Interviewer: The target is a heavy metal-associated domain-containing protein from Streptomycetaceae: MTAADARTTAYIVAGMSCGHCKATLTRQIGALDDVRSVDVDLNTGRVTVTTTHEPDDALLAKVVDDAGYELTGRAA

The starting design is a 91-residue minibinder: SNREDKKIQLLFEIFDIPFFGFLDTIEYLKANPSDENKKIIKELKAMMQIAENKLDKLEKRVKKSSPEKIKQFRFMKKRLEKLKEKLKKLQ

In silico complex, binder last:
């Protein structure tokens, strides 16, 4: 698995209101084995996840929900 | 109003600070189970109850604010409820 093979997928997450929200989501999503990096944009709710394989959207939605937010879907 | 929304936003930022500490503590206790943890869990429950009481008090003010702040507040309550659920699993 190399950086050239990495997958980047953008999601929309509702409920973020402050910098602590960004830190929490970065940590909780980043703890998943396939996740290489997480970029959170508080202004748009856009969360960009770089993974080694095609991401499991249901697993990501559960991680986000367990942290107290809502994954509404992939960004167009 | 915009001024009221700004004041409420500052309160949201303050109220979210302890949630990070609650999560860190819960994760530590999960990773380090011990009979001695009963005192820490009891204190954590008390602190989370104080946080919940403060959110309930804040709710009355938030209901008079913008729909955006009302929505953000509902997610703050959800975050605390998820932390309470995680703590229950340690008992």
């Amino acid at each position: 698995m190399t950086a050239a093979d990495a997958r980047t997928t953008a999601y929309i997450v509702a409920g973020m209101s402050c910098g602590h929200c960004k830190a929490t989501l970065t940590r909780q999503i980043g703890a998943l084995d396939d996740v290489r990096s997480v970029d959170v944009d508080l202004n748009t709710g856009r969360v960009t996840v770089t993974t080694t394989h095609e991401p499991d959207d249901a697993l990501l939605a559960k991680v986000v929900d367990d942290a107290g937010y809502e994954l509404t879907g992939r960004a167009a | 109003s915009n001024r009221e929304d700004k004041k409420i936003q500052l309160l949201f930022e303050i109220f979210d600070i302890p949630f990070f500490g609650f999560l860190d503590t819960i994760e530590y206790l999960k990773a380090n189970p011990s009979d001695e943890n009963k005192k820490i869990i009891k204190e954590l429950k008390a602190m989370m109850q104080i946080a919940e009481n403060k959110l309930d008090k804040l709710e009355k003010r938030v209901k008079k604010s913008s729909p955006e702040k009302i929505k953000q507040f509902r997610f703050m309550k959800k975050r605390l409820e998820k932390l309470k659920e995680k703590l229950k699993k340690l008992q």

Where do they meet?

Designer: The binder's first helix lies along the target's Ser17 and Cys18 loop and the helix carrying His20 to Gln28. Its third helix covers target Ala14, Gly15 and Asp65 through Glu70. Every structure and outcome here comes from computational prediction of the interface, not from measurement.

Interviewer: With Glu13Asp + Phe75Ile, is the binder predicted to become less sticky toward the target?

Designer: Yes, far less. Binder Phe75 originally rests against target Ala14, Gly15, Tyr69 and Glu70, while Glu13 only grazes Cys18 and His20. The mutant cannot be placed reliably. Losing the broad ring is a plausible cause, but two substitutions arrive together.

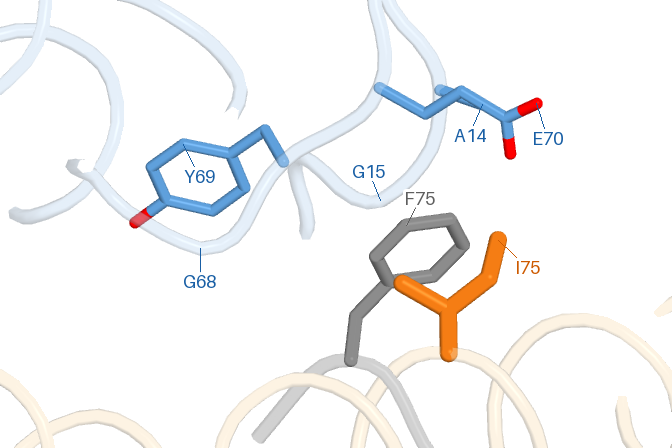
Phe75Ile near target Ala14, Gly15, Tyr69 and Glu70, with the old side chain gray, the new one orange and target residues blue. Here and below, any dashes link polar atoms that lie close in one sampled model; the description keeps to bonds found in a majority of the models.

Interviewer: Is Phe75Met alone a predicted improvement or regression over the running best?

Designer: A large regression, again without a dependable pose. This isolates position 75. Methionine is hydrophobic but flexible, so I infer that the shallow patch around target Gly15 prefers a flat, rigid ring.

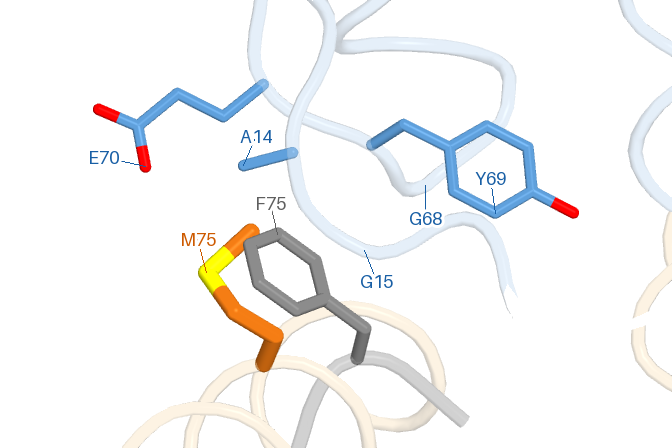
Phe75Met beside target Ala14, Gly15, Tyr69 and Glu70.

Interviewer: In what direction, if any, would Glu13Lys + Arg79Ala move predicted binding?

Designer: Sharply downward, leaving no credible complex. Binder Arg79 hydrogen-bonds to the target's Gly15 backbone and lies against Gly68 and Tyr69, which alanine is too short to do. The charge reversal at 13 may also contribute.

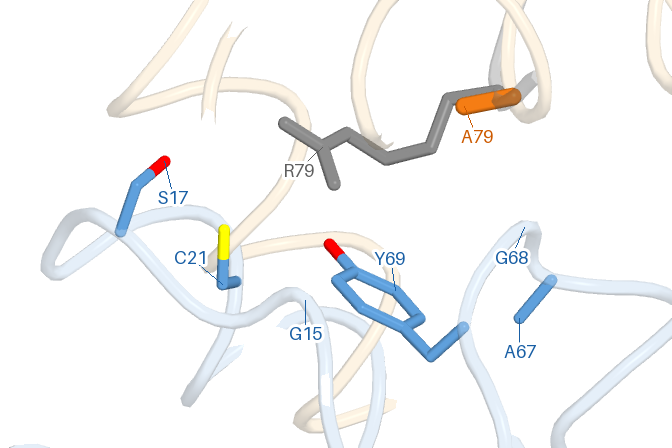
Arg79Ala, laid onto the earlier design's pose, near target Gly15, Ser17, Gly68 and Tyr69.

Interviewer: Should we expect Pro18Met + Phe75Arg to make the binder less sticky?

Designer: Yes, much less, and its placement becomes uncertain. Binder Pro18 has no lasting target contact. Arginine could in principle pair with target Glu70, but nothing suggests that it replaces the ring here.

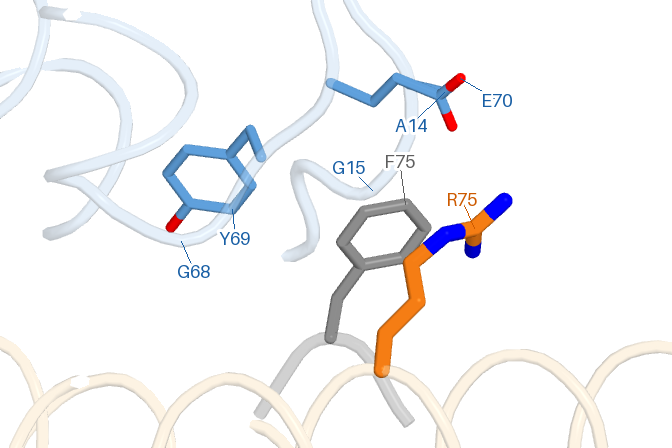
Phe75Arg beside target Ala14, Gly15, Tyr69 and Glu70.

Interviewer: Does Phe20Leu + Leu23His + Phe75Val improve on the running best in modelled binding, or regress?

Designer: It regresses badly, with no trustworthy arrangement. In the start, binder Phe20 leans on target Ala23, and Leu23 skims Thr24, Arg27 and Gln28. I cannot judge those substitutions separately, since losing Phe75 could suffice.

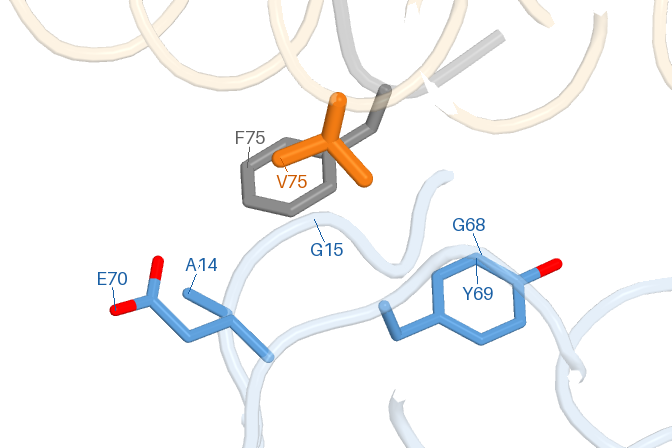
Phe75Val beside target Ala14, Gly15, Tyr69 and Glu70.

Interviewer: Which way, if any, does Asp16Glu + Phe20Tyr shift computed binding?

Designer: Upward, making this the running best. Binder Asp16 sits against target Cys18, whereas the longer glutamate brushes Ser17 and Cys18. The ring at 20 trades Ala23 for light contact with His20 and Thr24. Extra reach and a hydroxyl may suit this polar surface, but such faint contacts don't explain the gain.

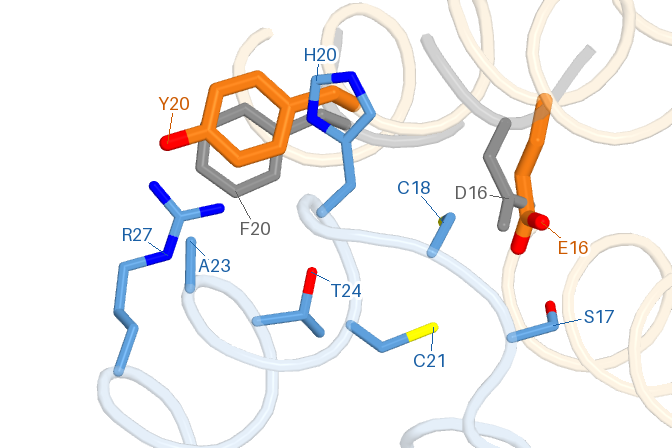
Phe20Tyr and Asp16Glu near target Ser17, Cys18, His20, Ala23 and Thr24.

Interviewer: Is the binder predicted to lose stickiness with Pro67Ala?

Designer: No, it is about equally sticky. Neither residue at this third-helix position keeps contact with the target, and the running best retains proline.

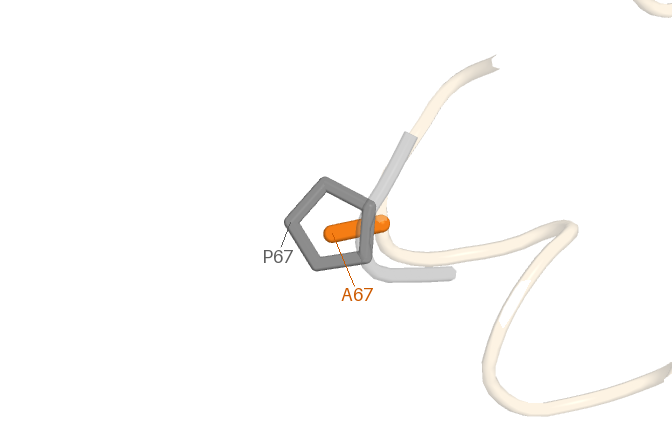
Pro67Ala, with no target residue close enough to draw.

Interviewer: For predicted binding, is Glu13Arg + Glu16Asp an improvement or a regression?

Designer: A large regression. Binder Arg13 loses glutamate's light touch on target Cys18. Asp16 settles against Cys18 and His20, and binder Leu23 and Lys78 add packing with Thr24 and Asp65, so more contacts need not mean a better design. Arg13 or the shortened acid could be responsible.

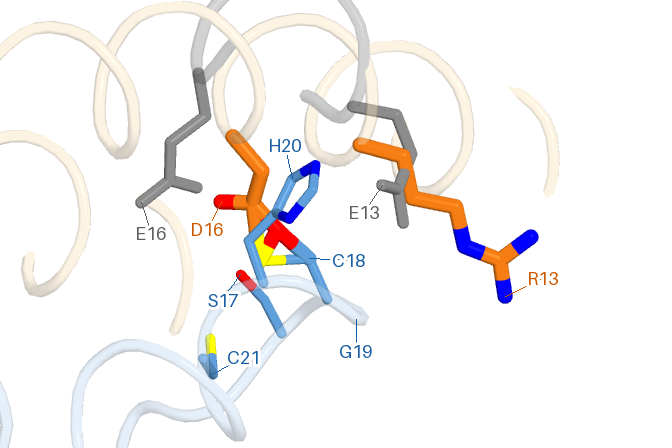
Glu16Asp and Glu13Arg near target Ser17, Cys18 and His20.

Interviewer: Where would Phe75Gln + Lys78Met + Lys86Asn take modelled binding?

Designer: Far downward, with the docking unresolved. Besides the ring, this removes binder Lys78, which forms a salt bridge with target Asp65, touches Gly68 and hydrogen-bonds to the Tyr69 backbone. Methionine keeps its bulk but lacks its charged tip. Lys86 only grazes Asp66. The individual costs are unknown.

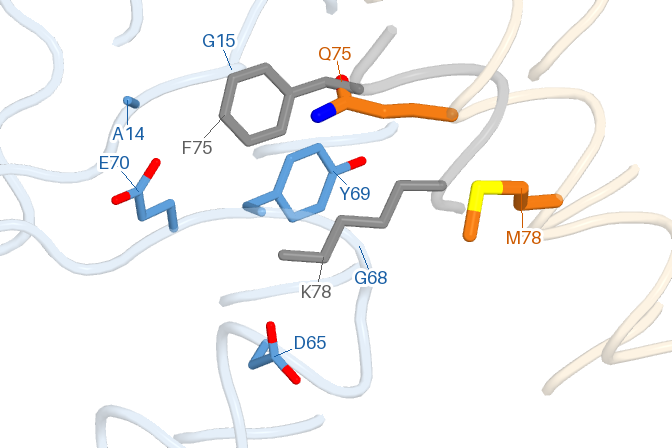
Phe75Gln and Lys78Met near target Gly15, Asp65, Gly68, Tyr69 and Glu70.

Interviewer: Does Ile17Ala + Leu29Ile leave the binder less sticky in the predictions?

Designer: No, stickier, and it becomes the running best. Binder Ile17 hardly reaches target His20, yet alanine nestles against it. Binder Glu13 gains a backbone hydrogen bond with His20, and Glu16 now bonds to Ser17 and presses on Cys18. Perhaps the smaller residue lets the helix seat closer, though Ile29, away from the target, may help too.

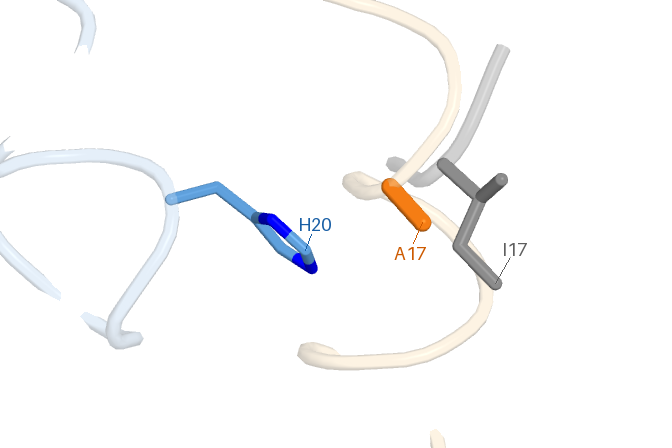
Ile17Ala beside target His20.

Interviewer: Is Phe12Met + Leu23Glu + Lys71Glu expected to be an improvement or a regression?

Designer: A regression. Binder Leu23 simply rests on target Gln28, while glutamate hydrogen-bonds to His20, Thr24 and Gln28 and pairs with Arg27. However, positions 12 and 71 lose light contacts with Ser17, Cys18 and Ala14. Binder Gln9 loses its bond to the Ser17 backbone, and Glu13 lets go of Cys18 and His20. Those losses may outweigh the new bonds.

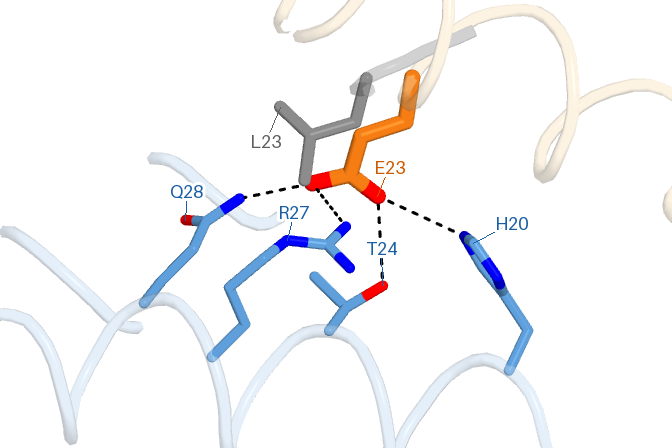
Leu23Glu among target His20, Thr24, Arg27 and Gln28.

Interviewer: In what direction, if any, does Tyr20Ile + Lys82Ser move computed binding?

Designer: Steeply downward, and no convincing pose emerges. In the running best, binder Tyr20 spans target Ala23, Thr24 and Arg27 and hydrogen-bonds to that arginine. Lys82 pairs with Asp65 and touches Asp66. Isoleucine lacks the ring and hydroxyl, serine the reach and charge, so either loss could matter.

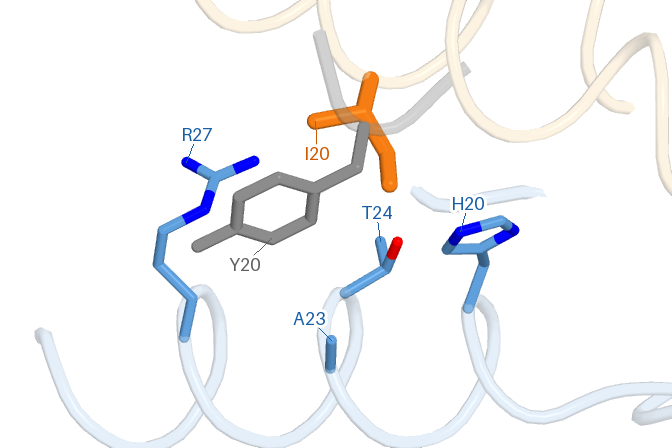
Tyr20Ile near target His20, Ala23, Thr24 and Arg27.

Interviewer: With Met76Ile, does predicted stickiness fall?

Designer: No, it rises, and this is the new running best. Binder Met76 only skims target Ser17, whereas isoleucine fits against it. Binder Arg79 gains a hydrogen bond to the Gly68 backbone, although Glu16 leaves His20. The compact, branched side chain may seat the third helix better.

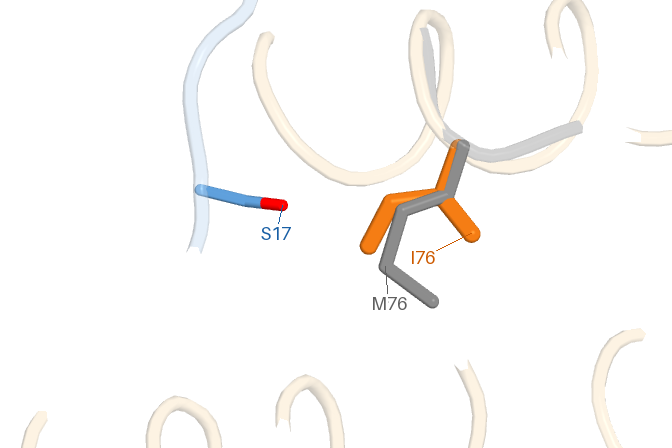
Met76Ile beside target Ser17.

Interviewer: Does Phe15Ile count as an improvement or a regression in modelled binding?

Designer: A regression. Neither residue has a steady target contact, yet binder Gln9 and Glu16 lose their bonds to target Ser17, and Glu13 leaves Cys18, while Tyr20 picks up His20. I infer that Phe15 helps position the first helix indirectly.

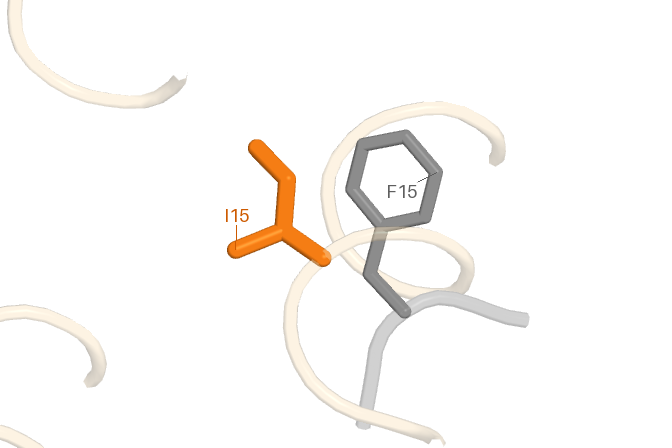
Phe15Ile, with no target residue near enough to show.

Interviewer: Which way, if any, would Leu10Glu + Glu27Asp + Lys60Glu push predicted binding?

Designer: Upward, so all three join the running best. Binder Asp27 keeps the salt bridge that glutamate makes with target Arg27. Positions 10 and 60, in the first and second helices, stay clear of the target. The binder becomes more negative, but the contacts leave the gain unexplained.

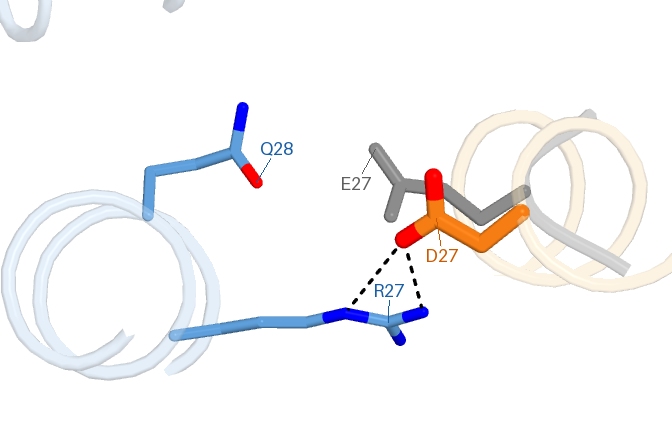
Glu27Asp near target Arg27 and Gln28.

Interviewer: Is the Lys78Leu + Lys82Arg mutant expected to be less sticky?

Designer: Yes, by a wide margin, with no reliable placement. Both binder lysines pair with target Asp65. Arginine preserves the charge at 82, but leucine can neither form that salt bridge nor bond to the Tyr69 backbone. I suspect position 78, though it is never changed alone.

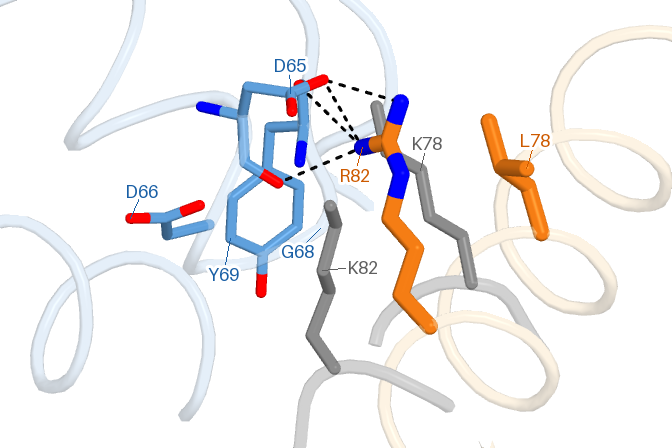
Lys82Arg and Lys78Leu near target Asp65, Asp66, Gly68 and Tyr69.

Interviewer: Is Arg79Lys a computed improvement or regression over the running best?

Designer: A large regression, despite the conserved charge. Lysine keeps the hydrogen bonds to target Ser17 and the Gly15 backbone, and still lies against Gly68 and Tyr69, but drops the Gly68 backbone bond. Binder Glu13 and Gln72 also lose Cys18 and Ser17, respectively. Arginine's broad, forked tip probably bridges the two target loops better.

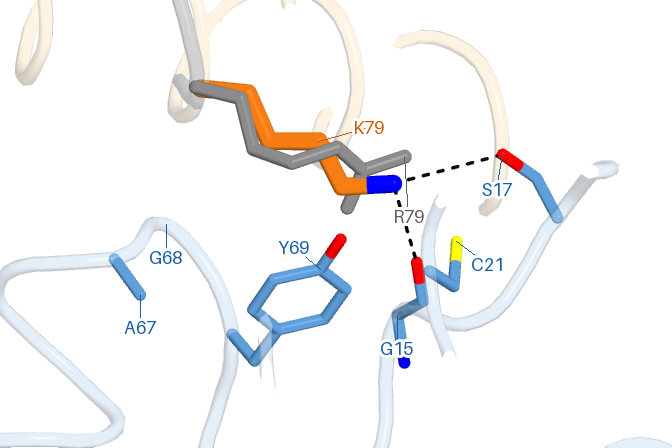
Arg79Lys among target Gly15, Ser17, Gly68 and Tyr69.

Interviewer: In what direction, if any, does Ile70Arg + Gln72Arg send modelled binding?

Designer: Downward. Binder position 70 remains off the target, and Arg72 touches target Ser17 as glutamine does. Binder Lys82 gains a salt bridge with Asp66, but Gln9 loses its Ser17 bond, Glu13 leaves Cys18, and Tyr20 trades Thr24 for His20. The first helix seems to shift, though neither arginine can be singled out.

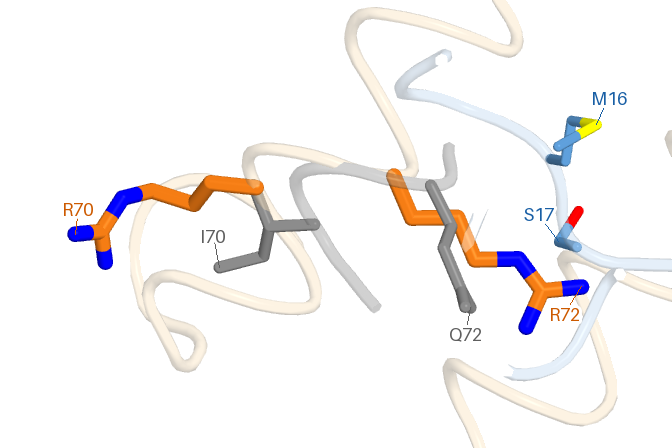
Gln72Arg and Ile70Arg near target Met16 and Ser17.

Interviewer: Which design comes out best overall?

Designer: The one carrying Leu10Glu + Asp16Glu + Ile17Ala + Phe20Tyr + Glu27Asp + Leu29Ile + Lys60Glu + Met76Ile. It is predicted to bind far better than the start, with a confidently modelled interface: SNREDKKIQELFEIFEAPFYGFLDTIDYIKANPSDENKKIIKELKAMMQIAENKLDKLEERVKKSSPEKIKQFRFIKKRLEKLKEKLKKLQ

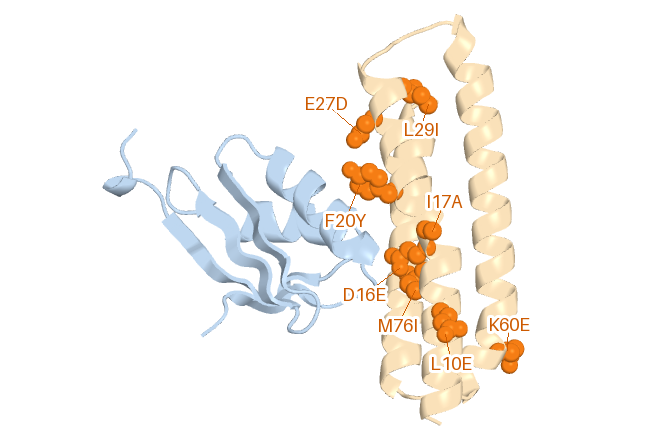
The final complex, with the target pale blue, the binder pale orange and side chains that differ from the start as orange spheres.

Interviewer: What does this target want from a binder?

Designer: On the binder's third helix, the predictions favor phenylalanine at 75 over the target's Gly15 and Tyr69 patch, arginine at 79 bonding to the loop backbones, and isoleucine at 76 beside Ser17. Single substitutions support each. They also favor lysines at 78 and 82 facing Asp65, although that evidence comes from combined changes.

On the first helix, they favor Gln9, Glu13 and Glu16 holding the target's Ser17 to His20 stretch, with Phe15 apparently supporting them. A small residue at 17, tyrosine at 20, and acids at 24 and 27 facing target Arg27 complete the preferred face, though none is tested alone.

They argue against giving up the ring at 75, treating lysine as a stand-in for Arg79, or stripping the positive charges opposite Asp65. They also warn against accepting new polar contacts elsewhere at the expense of the hold on target Ser17 and Cys18.